User: The target is a 5'-nucleotidase C-terminal domain-containing protein from Hymenobacteraceae.

Target sequence: MQFFRTRVAALSLLAAVALTPACQRGSYVAKPELAPVTAQPVGKSYAEDPKVAAVIEPYKQRVTQQMTEVIGTAPVAITKNNGESPLANFVADIQRERASKALGQPVDVGVMTNGGLRAALPAGNITLGSVFELMPFENELVVLDTPGPVMQQLFDYAAHLKMALSNVTYSVGPDGKPVNVRVGGKPFEPARTYTVAISDYLAGGGDNMVFFKAIKPRSTGVLLRNAIADHIRSLTKQGKPIEAKVEGRVKVM

Starting minibinder: DDEEILKILKELYEYYLKEYKKNKNKKYFKNDPGGSKEIAALYMFIQLLREVLESKGVKVKAY

Backbone model:
């Protein structure tokens, strides 16, 4: 463990030092982003075979185009922090809106954990490549018809992490419990069933959300990564910049 | 030709998916911004291969 932790820490420190000339590190990525599609050997002899190289060439060109395709602009970087953050709010809201669109009915709550957010969205141009950095996994956007007792477990979970949820406000009391929970601006009703937009990973109990496991998800047929990209494109078509902010969804008392 | 191309694409998809699963590493994502863009490009390539194969009626394994 010593040698592995030492190597990881040294690599992290070198990356942090390299970030001081990071404007040049950004150029590294821009120039060699074709490395995965040009990496050798690929499938052993396939990478060296001229017939295979010819077969993959159009797809390499498509990946290059997609990695650099600008799909929106942001005035400032959209980042995550512990607790409520601009990035967490942005993604959770997209999940709720895009799940509602996919099912043709309103969805009450959106849920995304910090562990699912793998990179910030940069200031300036947001590319499709930026969205793949943010959400590199193939998670499906699903909807849970969630009974009030399970919603209470979600709120307890969120309060412990000071986690924001789309369309929810609450305070964390002195005992660490959620208080004054409101959904869509109305007091939480423990006898009501609420709809929750969430990834299939989290719906299956990922990130210790085991309280969701008994609920059969409704599929939207939409990859979460694609929902994010399509939402960004939609905002751009409307002439809107890509923005998100902390707006007080979570208050510590 | 078309069948041979689809076979090659399917084998590439399965190879990259397997290598991705084997080499998936949270420190690789966290600690190397160039590596993060390289992994993003790999995911985009895998997704594109999957979409092409499925559009041609070829079933493939998910992540």
């Amino acid at each position: 463990m010593q040698f592995f932790r030492t190597r990881v820490a040294a690599l992290s420190l070198l990356a942090a030092v390299a970030l001081t000339p990071a404007c040049q590190r950004g150029s590294y990525v821009a120039k060699p982003e074709l490395a995965p599609v040009t990496a050798q050997p690929v499938g052993k002899s396939y990478a060296e075979d001229p017939k295979v190289a010819a077969v993959i060439e159009p797809y390499k060109q498509r990946v290059t185009q997609q990695m650099t395709e600008v799909i929106g602009t942001a005035p400032v970087a959209i980042t995550k922090n512990n607790g409520e953050s601009p990035l967490a709010n942005f993604v959770a809201d997209i999940q709720r809106e895009r799940a509602s669109k996919a099912l043709g009915q309103p969805v009450d709550v959106g849920v995304m954990t910090n562990g699912g957010l793998r990179a910030a969205l940069p200031a300036g141009n947001i590319t499709l490549g930026s969205v793949f950095e943010l959400m590199p996994f193939e998670n499906e956007l699903v909807v849970l018809d969630t009974p009030g007792p399970v919603m209470q477990q979600l709120f307890d979970y969120a309060a412990h992490l000071k986690m924001a949820l789309s369309n929810v406000t609450y305070s964390v009391g002195p005992d660490g419990k959620p208080v004054n929970v409101r959904v869509g601006g109305k007091p939480f009703e423990p006898a009501r069933t609420y709809t929750v937009a969430i990834s299939d990973y989290l719906a299956g109990g990922g990130d210790n959300m085991v309280f969701f496991k008994a609920i059969k998800p409704r599929s939207t047929g939409v990859l979460l990564r694609n929902a994010i990209a399509d939402h960004i494109r939609s905002l751009t078509k409307q002439g809107k910049p890509i923005e998100a902010k902390v707006e007080g969804r979570v208050k510590v008392m | 030709d078309d069948e041979e191309i689809l076979k090659i694409l399917k084998e590439l998809y399965e190879y990259y998916l397997k290598e991705y699963k084997k080499n998936k590493n949270k420190k690789y994502f966290k600690n190397d911004p160039g590596g993060s863009k390289e992994i993003a490009a790999l995911y985009m390539f895998i997704q594109l291969l999957r979409e092409v194969l499925e559009s041609k009626g070829v079933k493939v394994k998910a992540y």

Reply: All structures and binding effects described here are computed, not measured.

User: What happens with S36K, M44Y and Q47E in the binder's third helix?

Reply: Predicted affinity is far lower, so the start remains the running best. Originally, S36 grazes target E133, M44 nestles among target V63, Q66, M67, L128 and F132, and Q47 hydrogen-bonds to target R225. The mutant has no reliable pose. Tyrosine may fit that largely hydrophobic pocket less well than flexible methionine, though any of the substitutions could contribute.

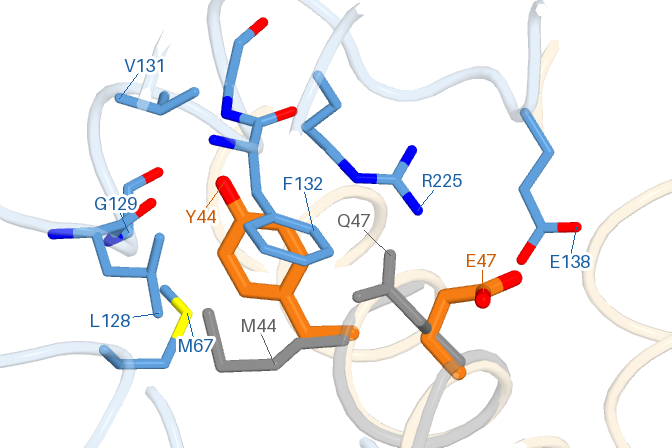
M44Y and Q47E overlaid on the earlier pose near target M67, F132 and R225, with old side chains gray, new ones orange and target residues blue. These views use one predicted model apiece and draw its polar contacts as dashes; the discussion ignores those that don't recur across predictions.

User: What about E38H with A40S?

Reply: This mutant comes out behind the start in the prediction. E38 has no stable target contact, whereas A40 lies against target F132 and E133. The new placement is uncertain, but a serine hydroxyl could be costly to bury there.

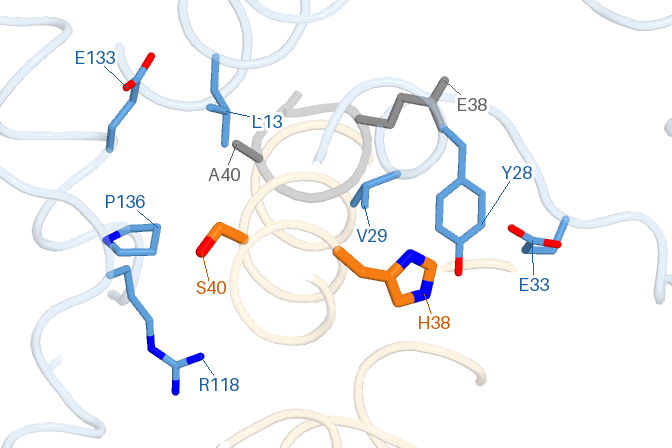
A40S and E38H, with target V29, E133 and P136.

User: And L9F with S36E?

Reply: The modelled interaction gets much weaker. L9, in the first helix, rests on target V55, and S36 sits beside target E133. With no dependable pose, crowding by phenylalanine and repulsion between the glutamates are only possibilities.

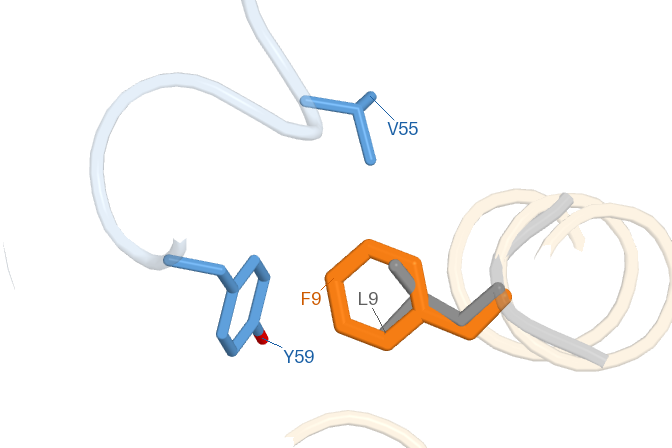
L9F superimposed on the earlier pose beside target V55 and Y59.

User: How do F29W, K37P and L42D fare?

Reply: Their predicted effect is strongly negative. Of the original residues, only K37 steadily engages the target, touching V29 and forming a salt bridge with E133. The mutant cannot be placed confidently. Proline and aspartate both tend to destabilize helices, so the third helix may suffer.

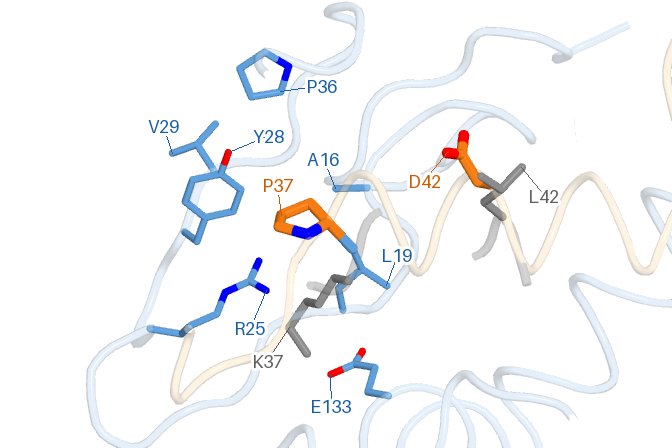
K37P and L42D, with target Y28, V29 and E133.

User: What do Y15N and L48W do?

Reply: Predicted affinity is lower than for the start. Y15 makes no lasting target contact, while L48 leans on target Y59 and R62. Tryptophan may be too bulky there, although no trustworthy pose supports that reading.

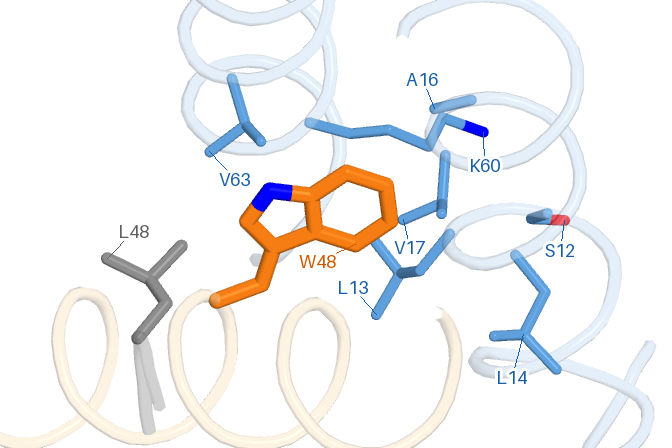
L48W, with target L13, K60 and V63.

User: How about L9Y with K24W?

Reply: The pair comes out far behind in the prediction. In the starting first helix, L9 meets target V55 and K24 meets target F137. The new contacts are unresolved. An aromatic ring may be unwelcome at binder position 9, but neither ring appears as a lone substitution.

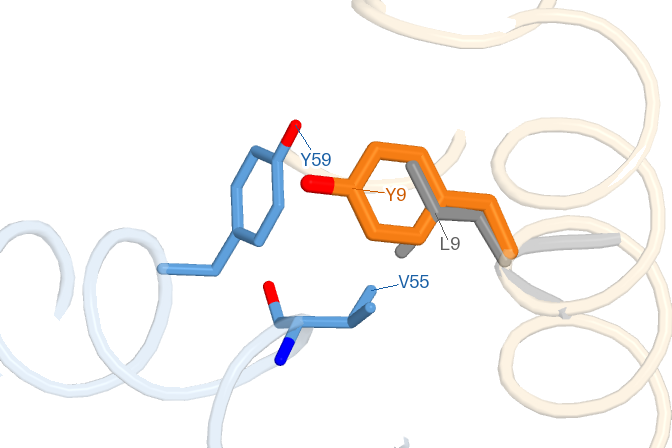
L9Y laid over the earlier pose near target V55 and Y59.

User: And N31F with L42W?

Reply: The predicted effect is negative, leaving the start as the running best. Neither original residue holds a steady target contact, and the mutant's pose is uncertain, so contacts do not explain this result.

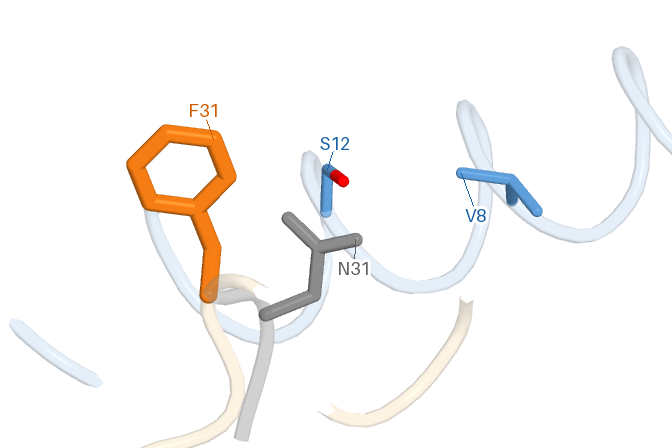
N31F overlaid on the earlier pose, with target V8 and S12.

User: What does F45L do?

Reply: The modelled interaction gets much stronger, and F45L is carried forward. Phenylalanine here in the third helix contacts target Y59 and V63. Leucine keeps both and adds target I56, suggesting that a smaller, branched side chain fits this hydrophobic surface better. As the pose shifts, binder Y16 reaches target I56, binder F29 meets target R118, and binder Y43 hydrogen-bonds to target E138. Binder K37 loses its salt bridge.

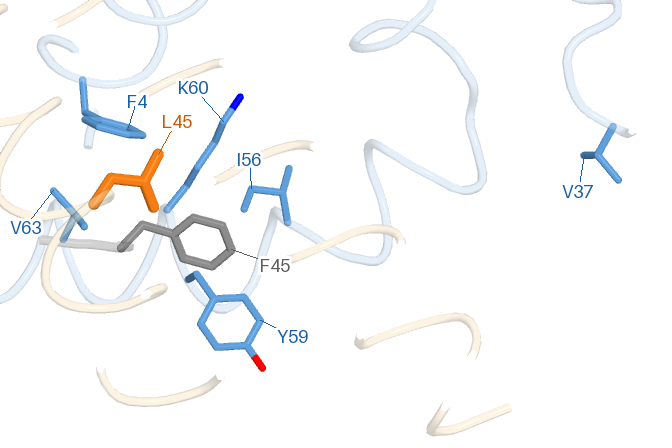
F45L among target I56, Y59 and V63.

User: On that background, what about Y16H?

Reply: Predicted affinity is far lower than for the running best. Y16 lies against target I56, whereas histidine finds no steady partner and the binder adopts a different pose. The larger tyrosine ring probably helps seat the first helix.

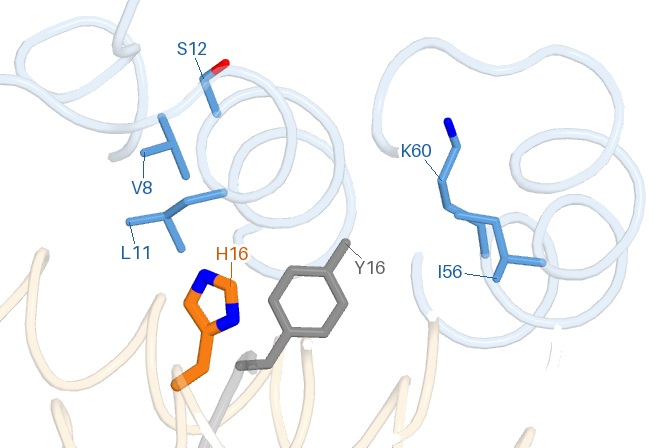
Y16H, with target L11, I56 and K60.

User: How do K18H and A40V compare with the running best?

Reply: They come out far behind in the prediction. K18 has no persistent target contact, but A40 is tucked against target M67, F132 and E133. No reliable pose emerges. Together with the A40S mutant, this hints at room for little beyond alanine, though both carry another substitution.

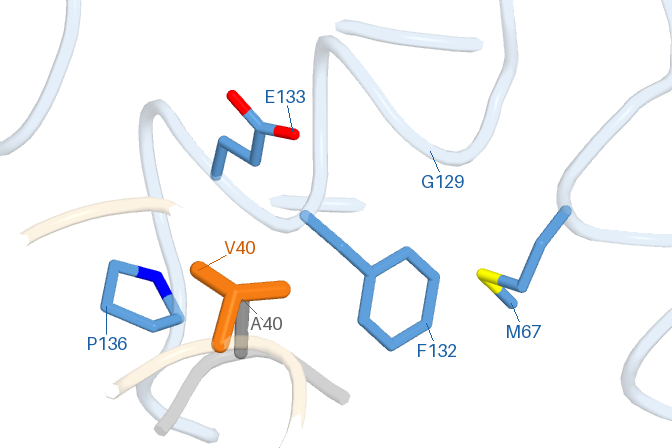
A40V near target M67, F132 and E133.

User: What about I39L with V52Y?

Reply: The predicted effect is positive, and both join the running best. Binder position 39 lacks steady target contact before and after, while Y52, like valine, touches target Y59. The pose shifts, restoring binder K37's salt bridge to target E133 and parting binder L48 from target Y59. Broader aromatic packing may help, but neither substitution can take sole credit.

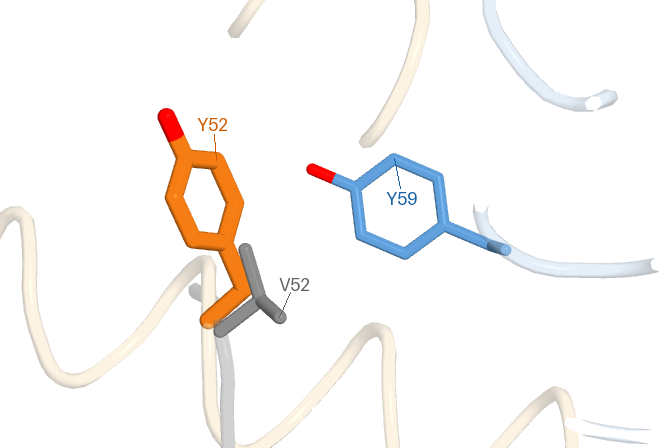
V52Y beside target Y59.

User: And L12V with A41S?

Reply: The modelled interaction becomes much weaker. L12 spans target Y46, A47, V52 and I56, while the shorter valine retains only Y46 and I56. A41 sits against target F3, F4 and M67, whereas serine merely brushes V63 and M67. Binder Y43 also slips off target P136 and F137. Lost hydrophobic packing is a plausible cause.

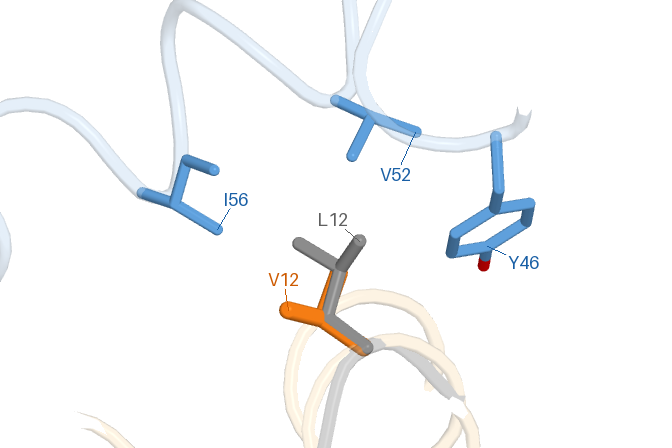
L12V near target Y46, V52 and I56, with the old binder overlaid on the new pose.

User: What follows from I5M, Y20F and L48D?

Reply: Predicted affinity is much lower. In the running best, I5 skims target V55, Y20 hydrogen-bonds to the backbone of target P136, and L48 rests on target R62. The mutant's placement is unclear. Phenylalanine lacks tyrosine's hydroxyl and aspartate lacks leucine's nonpolar surface, so either loss could matter.

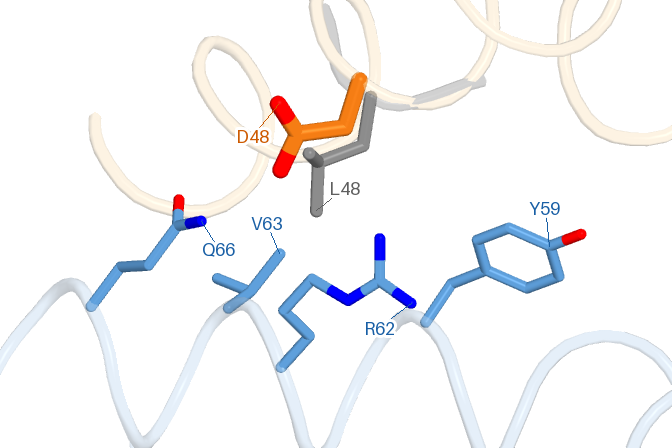
L48D superimposed on the earlier pose near target Y59, R62 and Q66.

User: How about L9S, Y15F and Y43K?

Reply: Predicted affinity is about unchanged, and the running best stays. Serine only grazes target V55 and Y59, where L9 packs, and F15 gives up Y15's contacts with target G43, K44 and A47. K43 trades tyrosine's hydrogen bonds to target F137, E138 and R225 for a salt bridge with E138. Binder Q47 also gains target F132 and R225, so gains may offset losses.

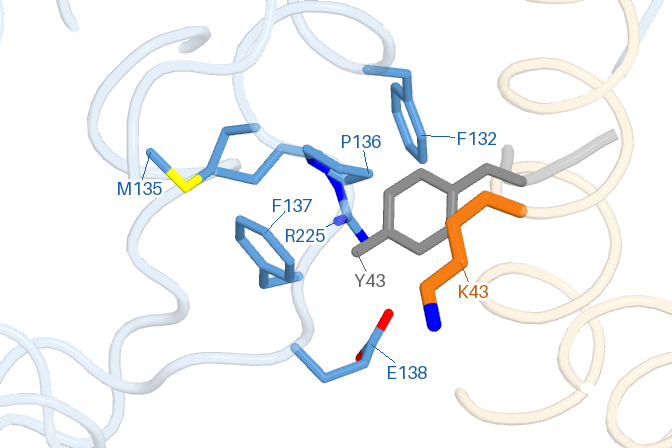
Y43K, with target F132, P136, E138 and R225.

User: What does S36I do?

Reply: It comes out ahead in the prediction and is kept. Serine hardly reaches target E133, while isoleucine packs against it, perhaps along the glutamate's nonpolar stem. That would fit the poor showing of the mutants with lysine or glutamate here. The shifted pose adds a backbone hydrogen bond between binder K24 and target R118 and brings binder L39 onto target P136, although binder L45 leaves target I56.

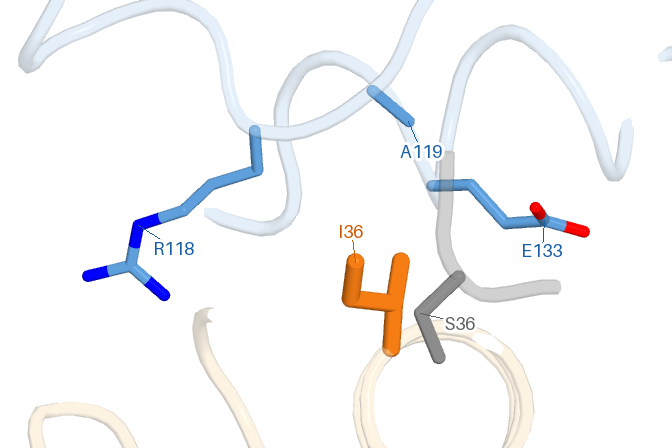
S36I near target R118, A119 and E133.

User: And Y15F, K37N and Y43V?

Reply: Predicted affinity is higher, making this mutant the running best. Binder position 15 has no steady target contact either way. N37 replaces the salt bridge to target E133 with a hydrogen bond. V43 keeps target F132 and P136 but sheds tyrosine's hydrogen bonds. Meanwhile, binder Y20 settles on target P136, binder M44 reaches target L128, and binder Q47 hydrogen-bonds to target N226. The smaller valine may let the helix reseat, but its effect is not isolated.

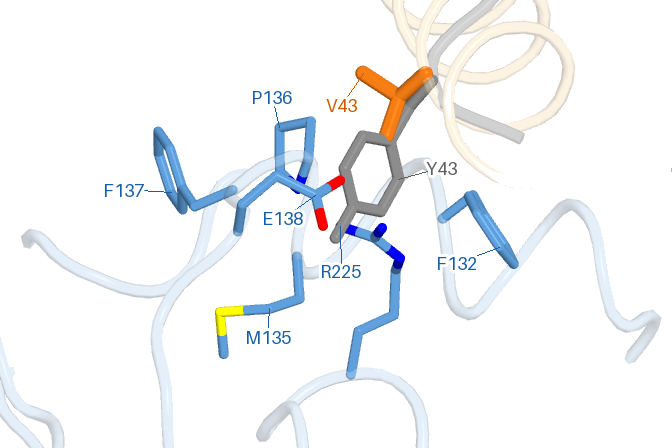
Y43V, with target F132, P136, E138 and R225.

User: Which design is best overall?

Reply: The one carrying Y15F, S36I, K37N, I39L, Y43V, F45L and V52Y. It comes out far ahead of the start in the prediction, with a confidently modelled interface.

Final sequence: DDEEILKILKELYEFYLKEYKKNKNKKYFKNDPGGINELAALVMLIQLLREYLESKGVKVKAY

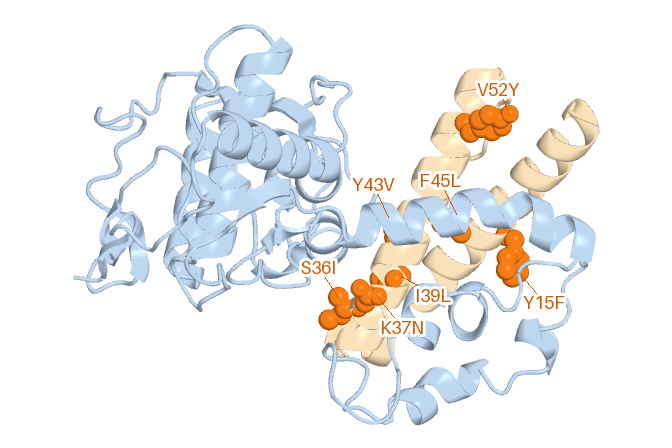
The final complex, with the target pale blue, the binder pale orange and side chains that differ from the start as orange spheres.

User: What does this target want from a binder?

Reply: The predictions favor hydrophobic coverage of the target's helical stretch from V52 to M67. Binder I5, I8, L9, L12 and Y16 supply it from the first helix, and A41, M44, L45, L48, L49 and Y52 from the third. Around target F132, E133 and P136, they favor a small A40 and aliphatic I36, L39 and V43 on the binder. Polar contacts complete the interface: binder E4 with target K51, binder N37 with target E133, and binder Q47 with target R225 and N226.

Single substitutions give the clearest support to leucine at 45, tyrosine at 16 and isoleucine at 36. Combined mutants argue more tentatively against aromatics at 9, a shorter side chain at 12, charge at 36, proline at 37, enlarging A40 or A41, and replacing M44 or L48.